Mutants of a Minibinder Against a Pseudomonas DUF4288 Protein

The target is the DUF4288 domain-containing protein from Pseudomonas, possibly a single domain of it.

Target sequence: MKDLNGDERKLWGACFSRIMVRYVFANAPRAEVEFAADSAANAADALILVRRSDLSGGHDRFEQQLWDDYVGEAMIKFSTEVRWKLEDYVVVAGKVSKQADIAIAKYRGVEESALPSFPFGG

Starting binder, a minibinder of 79 residues: NSPVSREELRKLKERLQKLYPDDADKIEAAFRAFEESPEPPSGGSITDIGFLADLLKKLQEAGMSEVTAVRIVRDVASQ

A model of the two together, with the target as the first chain:
């Protein structure tokens, strides 16, 4: 995937490499390595595409990291399924992103109840 | 599972055209491609991975931007 910014490159690389090390071993034939790399790239691409499409979240830095961690780990987990086309991974990432939205909503509630509701000095 | 019915496709098309009016022509073209395809739509539900993967492809083939097509599919997938 081209034109990734710094955060996107880091996320893409982490997702890709973690999927690759699950399926590649020292004696894997080249064709199997190339096939795994294509599938891992599709999963990582889908993760970024859905991340870019989720503009309604308004995530602060921590919330975006929570989203990235949750959806990224799910992509790595589901990469073991027989779904190697980009479109399949986009649908899966989209479904999981709704679960991440729920987690962020819970964090926002916990953060609000863990802090005073009164304004600081203001 | 039976394929997504013609009525379900029509309802989804109309809903998406209301939510994305600037893309109504592209949505129309994508759903016409479902009707004209010799293969039935994948999956038995509008939230099935197979159906949504087909929809994503057809939206982009109709000229929709990647960002918008992914957003539509994500919104449908979350129902």
């Amino acid at each position: 995937m081209k034109d990734l910014n710094g955060d996107e490159r880091k996320l893409w690389g982490a997702c890709f490499s973690r999927i690759m090390v699950r399926y590649v071993f020292a004696n894997a034939p080249r064709a199997e390595v190339e096939f795994a790399a294509d599938s891992a790239a599709n999963a990582a691409d889908a993760l970024i595409l859905v991340r870019r499409s989720d503009l309604s979240g308004g995530h602060d830095r921590f919330e975006q990291q929570l989203w990235d961690d949750y959806v990224g780990e799910a992509m790595i987990k589901f990469s073991t399924e027989v779904r190697w086309k980009l479109e399949d991974y986009v649908v899966v990432a989209g479904k999981v992103s709704k679960q991440a939205d729920i987690a962020i909503a819970k964090y926002r509630g916990v953060e609000e109840s863990a802090l005073p509701s009164f304004p600081f000095g203001g | 599972n039976s394929p997504v019915s013609r009525e379900e496709l029509r309802k989804l098309k109309e809903r998406l055209q209301k939510l994305y009016p600037d893309d109504a022509d592209k949505i129309e073209a994508a759903f016409r491609a479902f009707e004209e395809s010799p293969e039935p739509p994948s999956g038995g539900s509008i939230t099935d991975i197979g159906f949504l993967a087909d929809l994503l492809k057809k939206l982009q083939e109709a000229g929709m931007s990647e960002v918008t097509a992914v957003r539509i599919v994500r919104d449908v997938a979350s129902q």

Everything here, structures and outcomes alike, is computed prediction; no assay has measured whether any of these designs binds.

1. Tell me whether A77D, a change in the binder's helix 4, affects how the binder binds the target.

Result: It seems to: binding is predicted to improve, and A77D joins the incumbent. In the starting design, A77 only rests against the target's K95. D77 keeps that contact, adds salt bridges with the target's K95 and K98, and its backbone hydrogen-bonds to K98. A negative side chain facing two lysines is a likely reason for the gain. Nearby, the binder's R74 picks up the target's V50, while I49 gives up its contacts with D88 and V92.

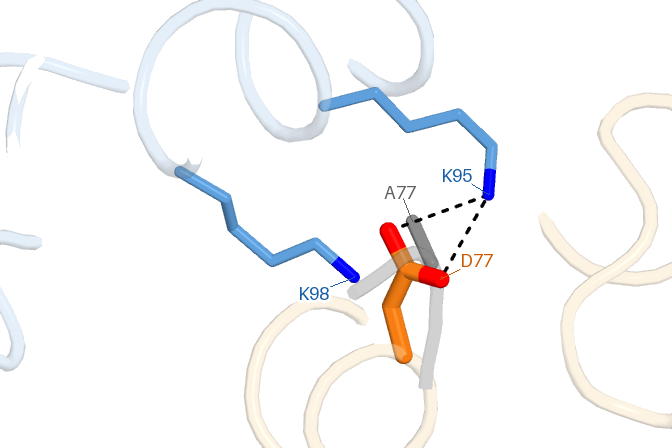
Close-up of A77D, with the old side chain gray, the new one orange and the target's K95 and K98 blue. In every panel, a dashed line is a polar contact in that particular model; the text counts only contacts that most of the models share.

2. Does L56M, in the binder's helix 3, weaken or strengthen binding to the target?

Result: It strengthens binding, by prediction, and the incumbent now carries L56M as well as A77D. The contacts hardly explain why. L56 sits against the target's E87 and V90, and M56 touches the same two residues. Both side chains are hydrophobic and similar in size, so the change is a mild one. The only other difference is that the binder's R71 loses its packing against the target's S53.

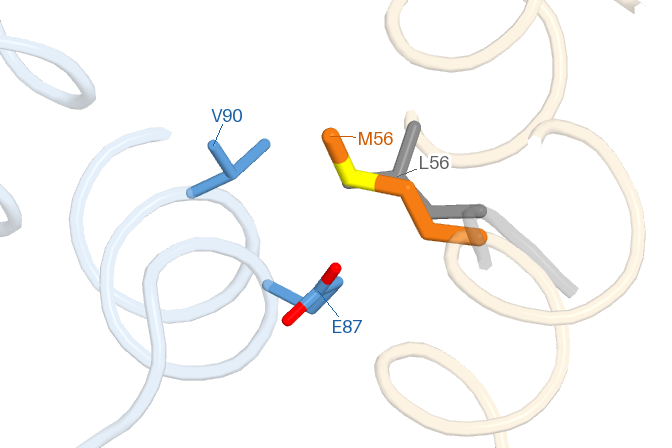
Close-up of L56M, with the old side chain gray, the new one orange and the target's E87 and V90 blue.

3. Could you please describe how the D77F mutant fares against the target compared with the incumbent?

Result: It is expected to fare worse, so D77 stays. The aspartate holds salt bridges with the target's K95 and K98, along with a backbone hydrogen bond to K98. F77 lies against V91 and K95 instead, and all of those polar links go. The binder's T47 also loses its backbone hydrogen bond to K95. The likely cost is charge: an aromatic ring can touch a lysine but cannot pair with it as an acid does.

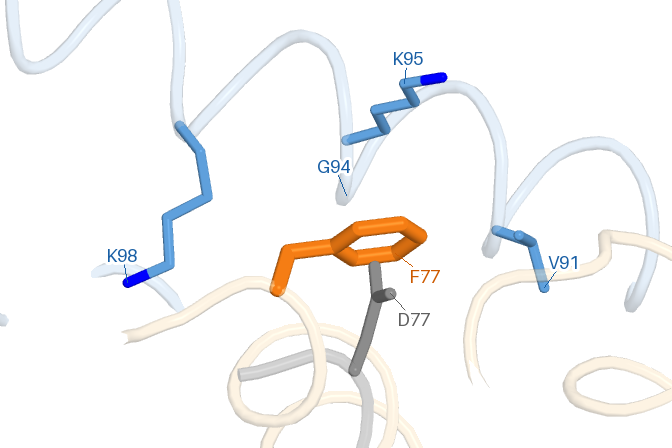
Close-up of D77F, with the old side chain gray, the new one orange and the target's V91, G94, K95 and K98 blue.

4. Does the L52V mutant, changed in the binder's helix 3, represent an improvement in binding to the target?

Result: No, a large regression is predicted, and the incumbent is unchanged. L52 packs against the target's V91. With V52 the model finds no placement it can trust, so there are no new contacts to compare. Valine is hydrophobic too, but smaller; one possible reading is that it fills the space beside V91 less well.

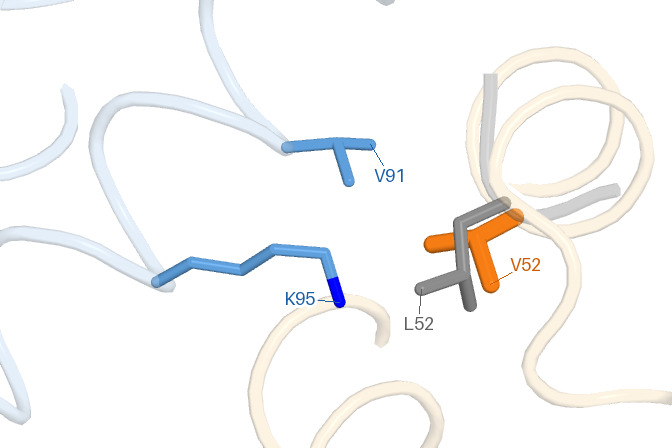
Close-up of L52V, with the old side chain gray, the new one orange and the target's V91 and K95 blue.

5. Is the K57L + R71N mutant, with one change in helix 3 and one in helix 4 of the binder, a stronger binder?

Result: No, it is predicted to be a weaker binder, and neither change is kept. K57 lies along the target's E87, though also near K85, which has the same charge. L57 still touches E87 but has no charge to offer it. R71 has only a slight contact with the target's S53, whereas N71 hydrogen-bonds to it. Losing a positive charge beside E87 may outweigh that new bond, but the two changes are tested together and cannot be separated.

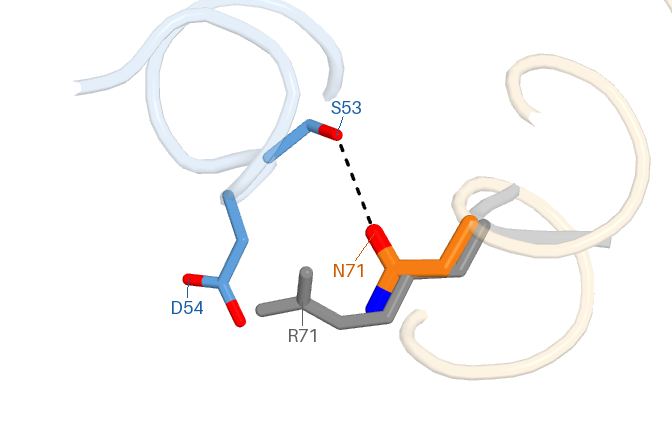
Close-up of R71N, with the old side chain gray, the new one orange and the target's S53 and D54 blue.

6. Tell me whether K57R + E66I, in the binder's helices 3 and 4, affects how the binder binds the target.

Result: It seems to: binding is predicted to improve, and both changes enter the incumbent. K57 merely packs against the target's E87, while R57 also forms salt bridges with E87 and D88. At the other site, E66 and I66 both rest on the target's L49, and isoleucine is the more natural partner for a leucine. The binder's Q60 gains a hydrogen bond to E87. Better-matched charge and better-matched greasiness are both plausible reasons, but the pair shares the credit.

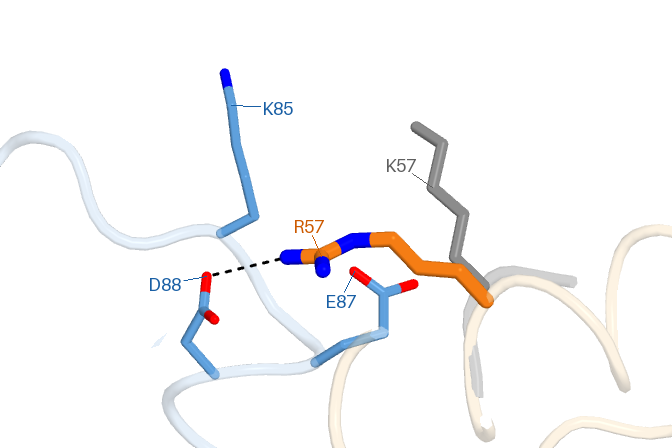
Close-up of K57R, with the old side chain gray, the new one orange and the target's K85, E87 and D88 blue.

7. Does V70F + D77P, two changes in the binder's helix 4, weaken or strengthen binding to the target?

Result: It weakens binding, according to the prediction, and the incumbent stands. V70 packs on the target's V90; the larger F70 reaches L49, V50, S53, V90 and G94. P77, however, has only a faint contact with K98, and the salt bridges that D77 makes with K95 and K98 are gone. The extra contact around F70 evidently does not rescue the mutant. Losing the acid is a likely part of the cost, though F70 has no test of its own here.

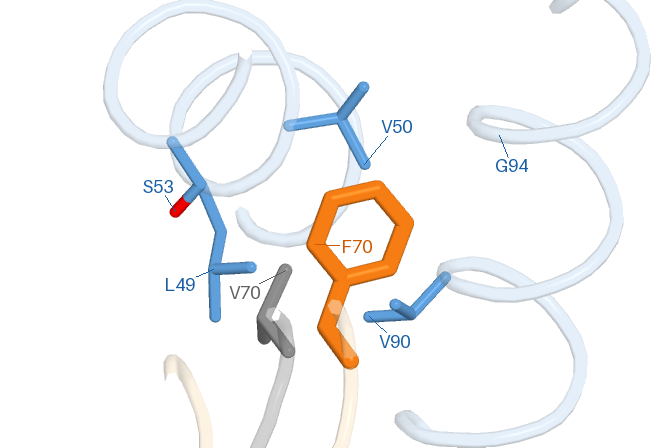
Close-up of V70F, with the old side chain gray, the new one orange and the target's L49, V50, S53, V90 and G94 blue.

8. Could you please describe how the D77A mutant fares against the target compared with the incumbent?

Result: Far worse, by prediction, so D77 remains. This change puts back the alanine of the starting design, now in a different background. A77 makes only slight contact with the target's V91, G94 and K95, and both salt bridges and the backbone hydrogen bond to K98 disappear. The binder's V70, V73 and S78 gain contacts with V50, V91 and K98 respectively, without making up the loss. The missing negative charge is the simplest explanation.

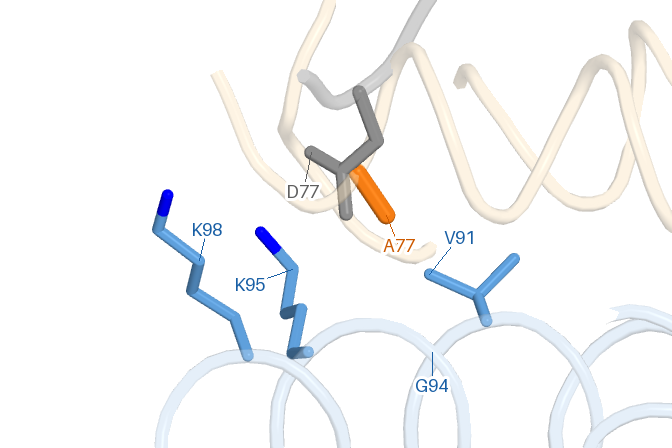
Close-up of D77A, with the old side chain gray, the new one orange and the target's V91, G94, K95 and K98 blue.

9. Does the L52Y mutant represent an improvement in binding to the target?

Result: No, a large regression is predicted, and L52 is kept. Y52 still packs on the target's V91, as L52 does, so the direct contact looks intact. The changes appear elsewhere: the binder's D77 loses its salt bridge and backbone hydrogen bond to K98, and R74 comes near that lysine, like charge to like. Tyrosine's bulk may be shifting the binder slightly, at the expense of these polar contacts.

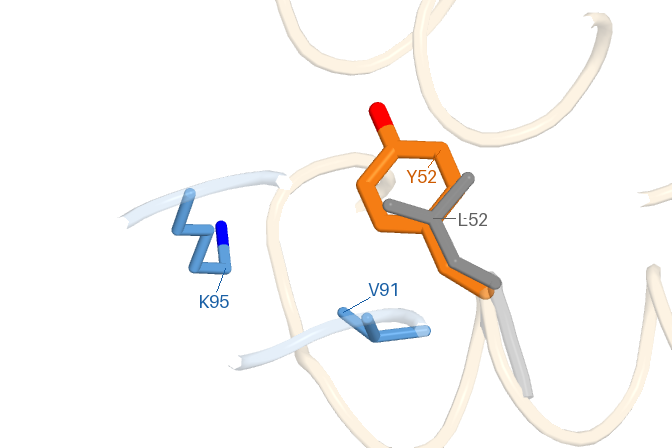
Close-up of L52Y, with the old side chain gray, the new one orange and the target's V91 and K95 blue.

10. Is the R74Y mutant, changed in the binder's helix 4, a stronger binder?

Result: No, it is modelled as a weaker binder, and the incumbent keeps its arginine. R74 packs on the target's V50, hydrogen-bonds to that residue's backbone, and also hydrogen-bonds to S53 and S97. Y74 loses all of this and lies against L55 and K98 instead. The binder's R71 gains a hydrogen bond to the backbone of S53, a partial replacement at best. The lost hydrogen bonds probably account for the decline.

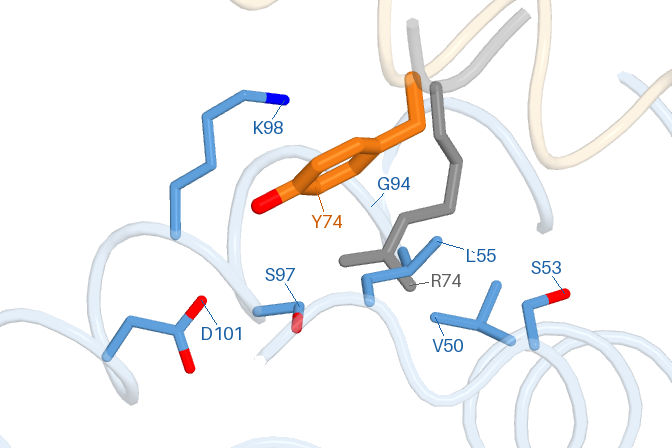
Close-up of R74Y, with the old side chain gray, the new one orange and the target's V50, S53, L55, G94, S97, K98 and D101 blue.

11. Tell me whether V73N, in the binder's helix 4, affects how the binder binds the target.

Result: It seems to: binding is predicted to weaken, and V73 stays in place. The contacts offer little help, since V73 and N73 alike make only marginal contact with the target's V91, and nothing else is seen to change. Asparagine is polar and valine is not, so a poorer match to a hydrophobic neighbor is possible, but that is a tentative reading.

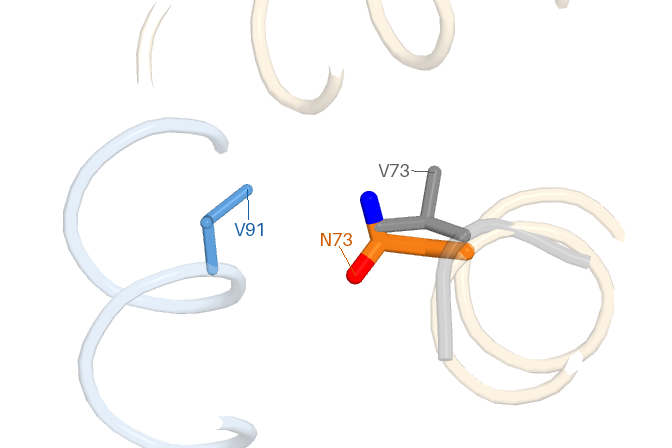
Close-up of V73N, with the old side chain gray, the new one orange and the target's V91 blue.

12. Does M56Q, in the binder's helix 3, weaken or strengthen binding to the target?

Result: It weakens binding, and by a large margin in the prediction; the incumbent keeps M56. Q56 still touches the target's E87 and V90, just as methionine does. Around it, though, the binder's R57 loses its salt bridge with D88 and Q60 loses its hydrogen bond to E87. Glutamine is close to methionine in size but polar, which suggests that this spot beside V90 prefers a hydrophobic side chain.

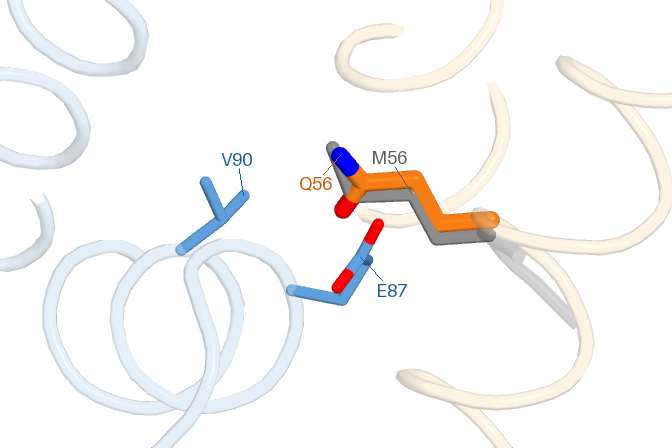
Close-up of M56Q, with the old side chain gray, the new one orange and the target's E87 and V90 blue.

13. Could you please describe how the I49P + R57K mutant, with both changes in the binder's helix 3, fares against the target compared with the incumbent?

Result: It is predicted to fare worse, and neither change is adopted. I49 packs on the target's V91, V92 and K95; P49 keeps only K95. R57 has salt bridges with E87 and D88; K57 still packs on E87 but makes neither. Less hydrophobic contact and fewer charge pairs are both plausible reasons for the predicted decline, and the test cannot say which matters more.

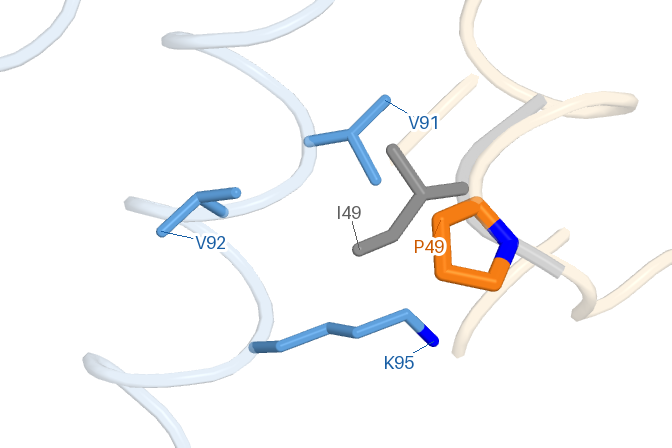
Close-up of I49P, with the old side chain gray, the new one orange and the target's V91, V92 and K95 blue.

14. Does the A53L mutant, changed in the binder's helix 3, represent an improvement in binding to the target?

Result: No, the prediction is a large regression, and A53 is retained. The alanine sits against the target's E87 and D88. For L53 the model gives no dependable arrangement, so its contacts cannot be read. Leucine is much bulkier than alanine, and there may simply be too little room for it, though the missing structure leaves that unconfirmed.

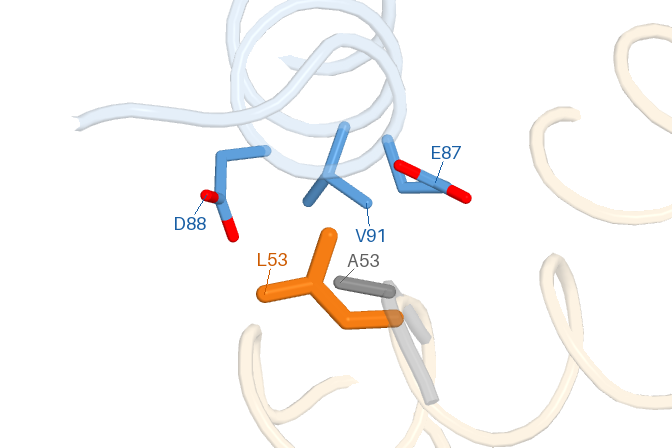
Close-up of A53L, with the old side chain gray, the new one orange and the target's E87, D88 and V91 blue.

15. Is the R57V + Q60E mutant, again with both changes in the binder's helix 3, a stronger binder?

Result: No, it is predicted to be a much weaker binder, and the incumbent is unchanged. R57 forms salt bridges with the target's E87 and D88, and Q60 hydrogen-bonds to E87. The mutant yields no reliable pose to compare. On charge alone, it removes a positive group and adds a negative one facing two acids, which should be unfavorable. How the two changes divide the damage is unknown.

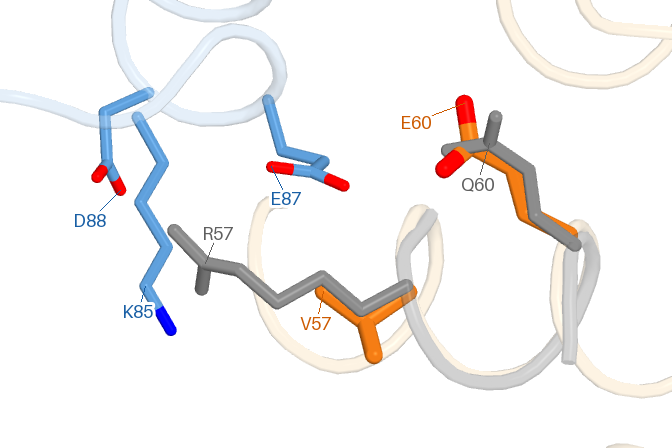
Close-up of R57V + Q60E, with the old side chains gray, the new ones orange and the target's K85, E87 and D88 blue.

16. Tell me whether L52F affects how the binder binds the target.

Result: It seems to: binding is predicted to weaken greatly, so L52 stays. F52 keeps the packing on the target's V91. What goes is polar and lies elsewhere: the backbone hydrogen bond from the binder's T47 to K95, and the salt bridge from D77 to K98. As with tyrosine, a larger aromatic side chain may fit badly here and disturb its surroundings.

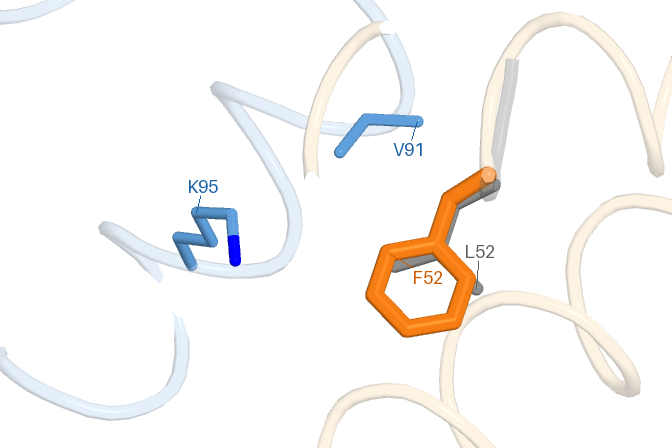
Close-up of L52F, with the old side chain gray, the new one orange and the target's V91 and K95 blue.

17. Does R74V weaken or strengthen binding to the target?

Result: It weakens binding, with a large predicted drop, and R74 is kept. V74 packs only on the target's L55. The arginine's packing on V50 and its hydrogen bonds to the V50 backbone, S53 and S97 all vanish. Valine's side chain cannot hydrogen-bond, so the loss of these polar links is the likely cause.

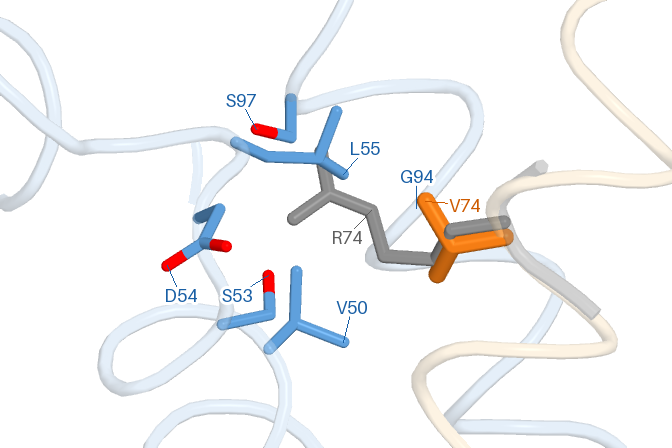
Close-up of R74V, with the old side chain gray, the new one orange and the target's V50, S53, D54, L55, G94 and S97 blue.

18. Could you please describe how the D77M mutant fares against the target compared with the incumbent?

Result: Far worse, the prediction says, and the aspartate stays. M77 packs on the target's V91, G94 and K95, more residues than D77 packs on, and it even keeps the backbone hydrogen bond to K98. Only the salt bridges with K95 and K98 are missing. That points to the negative charge as what counts here.

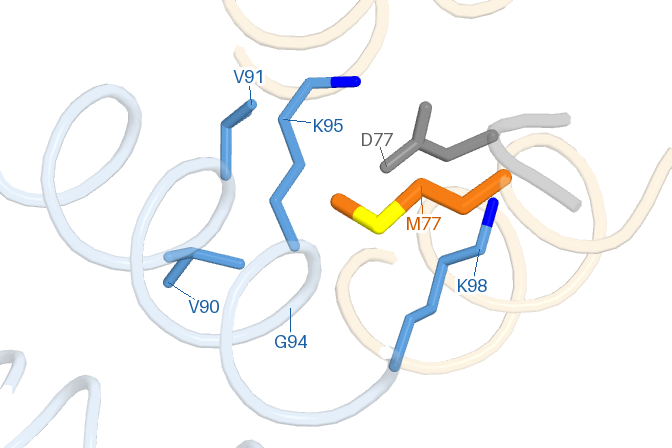
Close-up of D77M, with the old side chain gray, the new one orange and the target's V90, V91, G94, K95 and K98 blue.

19. Does the R57N mutant represent an improvement in binding to the target?

Result: No, a regression is predicted, and R57 is retained. N57 still packs on the target's E87, but the salt bridges with E87 and D88 are gone. Asparagine is polar yet uncharged and shorter than arginine, so lost charge pairing is the probable reason.

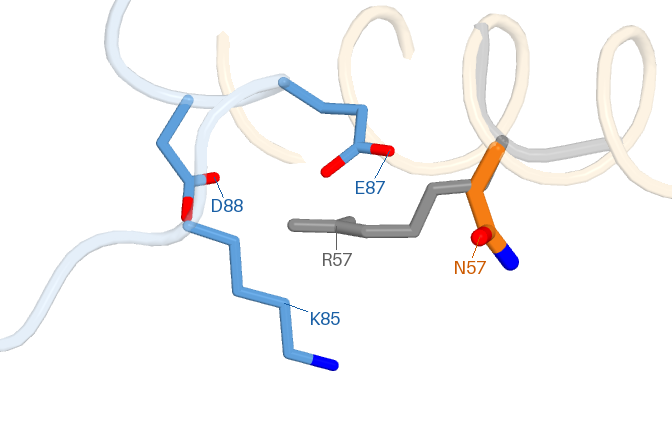
Close-up of R57N, with the old side chain gray, the new one orange and the target's K85, E87 and D88 blue.

The best design overall is therefore the incumbent carrying A77D + L56M + K57R + E66I, predicted to bind far better than the starting design.

Final binder: NSPVSREELRKLKERLQKLYPDDADKIEAAFRAFEESPEPPSGGSITDIGFLADLMRKLQEAGMSIVTAVRIVRDVDSQ

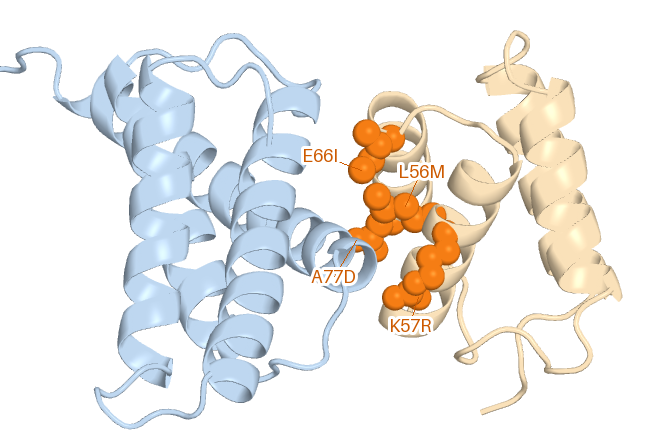
The whole final complex, with the target pale blue, the binder pale orange and the side chains that differ from the start shown as orange spheres.

What does this target want from a binder? The predictions favor matched charge at positions 57 and 77, along with well-fitted hydrophobic side chains against the target's valines. Position 77 should be an acid facing the target's K95 and K98: aspartate beats alanine, phenylalanine and methionine there, and proline fails in a paired test. Position 57 should be arginine, facing E87 and D88; asparagine does worse alone, and leucine, lysine and valine do worse in company. Position 74 also favors arginine, which hydrogen-bonds around V50, S53 and S97, over tyrosine or valine.

Position 52 favors leucine against V91, since valine, tyrosine and phenylalanine all cost a great deal. Position 56 favors a hydrophobic side chain near V90, with methionine ahead of leucine and glutamine far behind. Position 53 is best left small, and at position 73 valine is better than asparagine despite its slight contact. Isoleucine at 66, beside L49, and at 49, beside V91 and V92, looks sensible, but both were tested only alongside other changes. Above all, avoid trading a charge pair for extra packing, and do not assume that a contact preserved is binding preserved.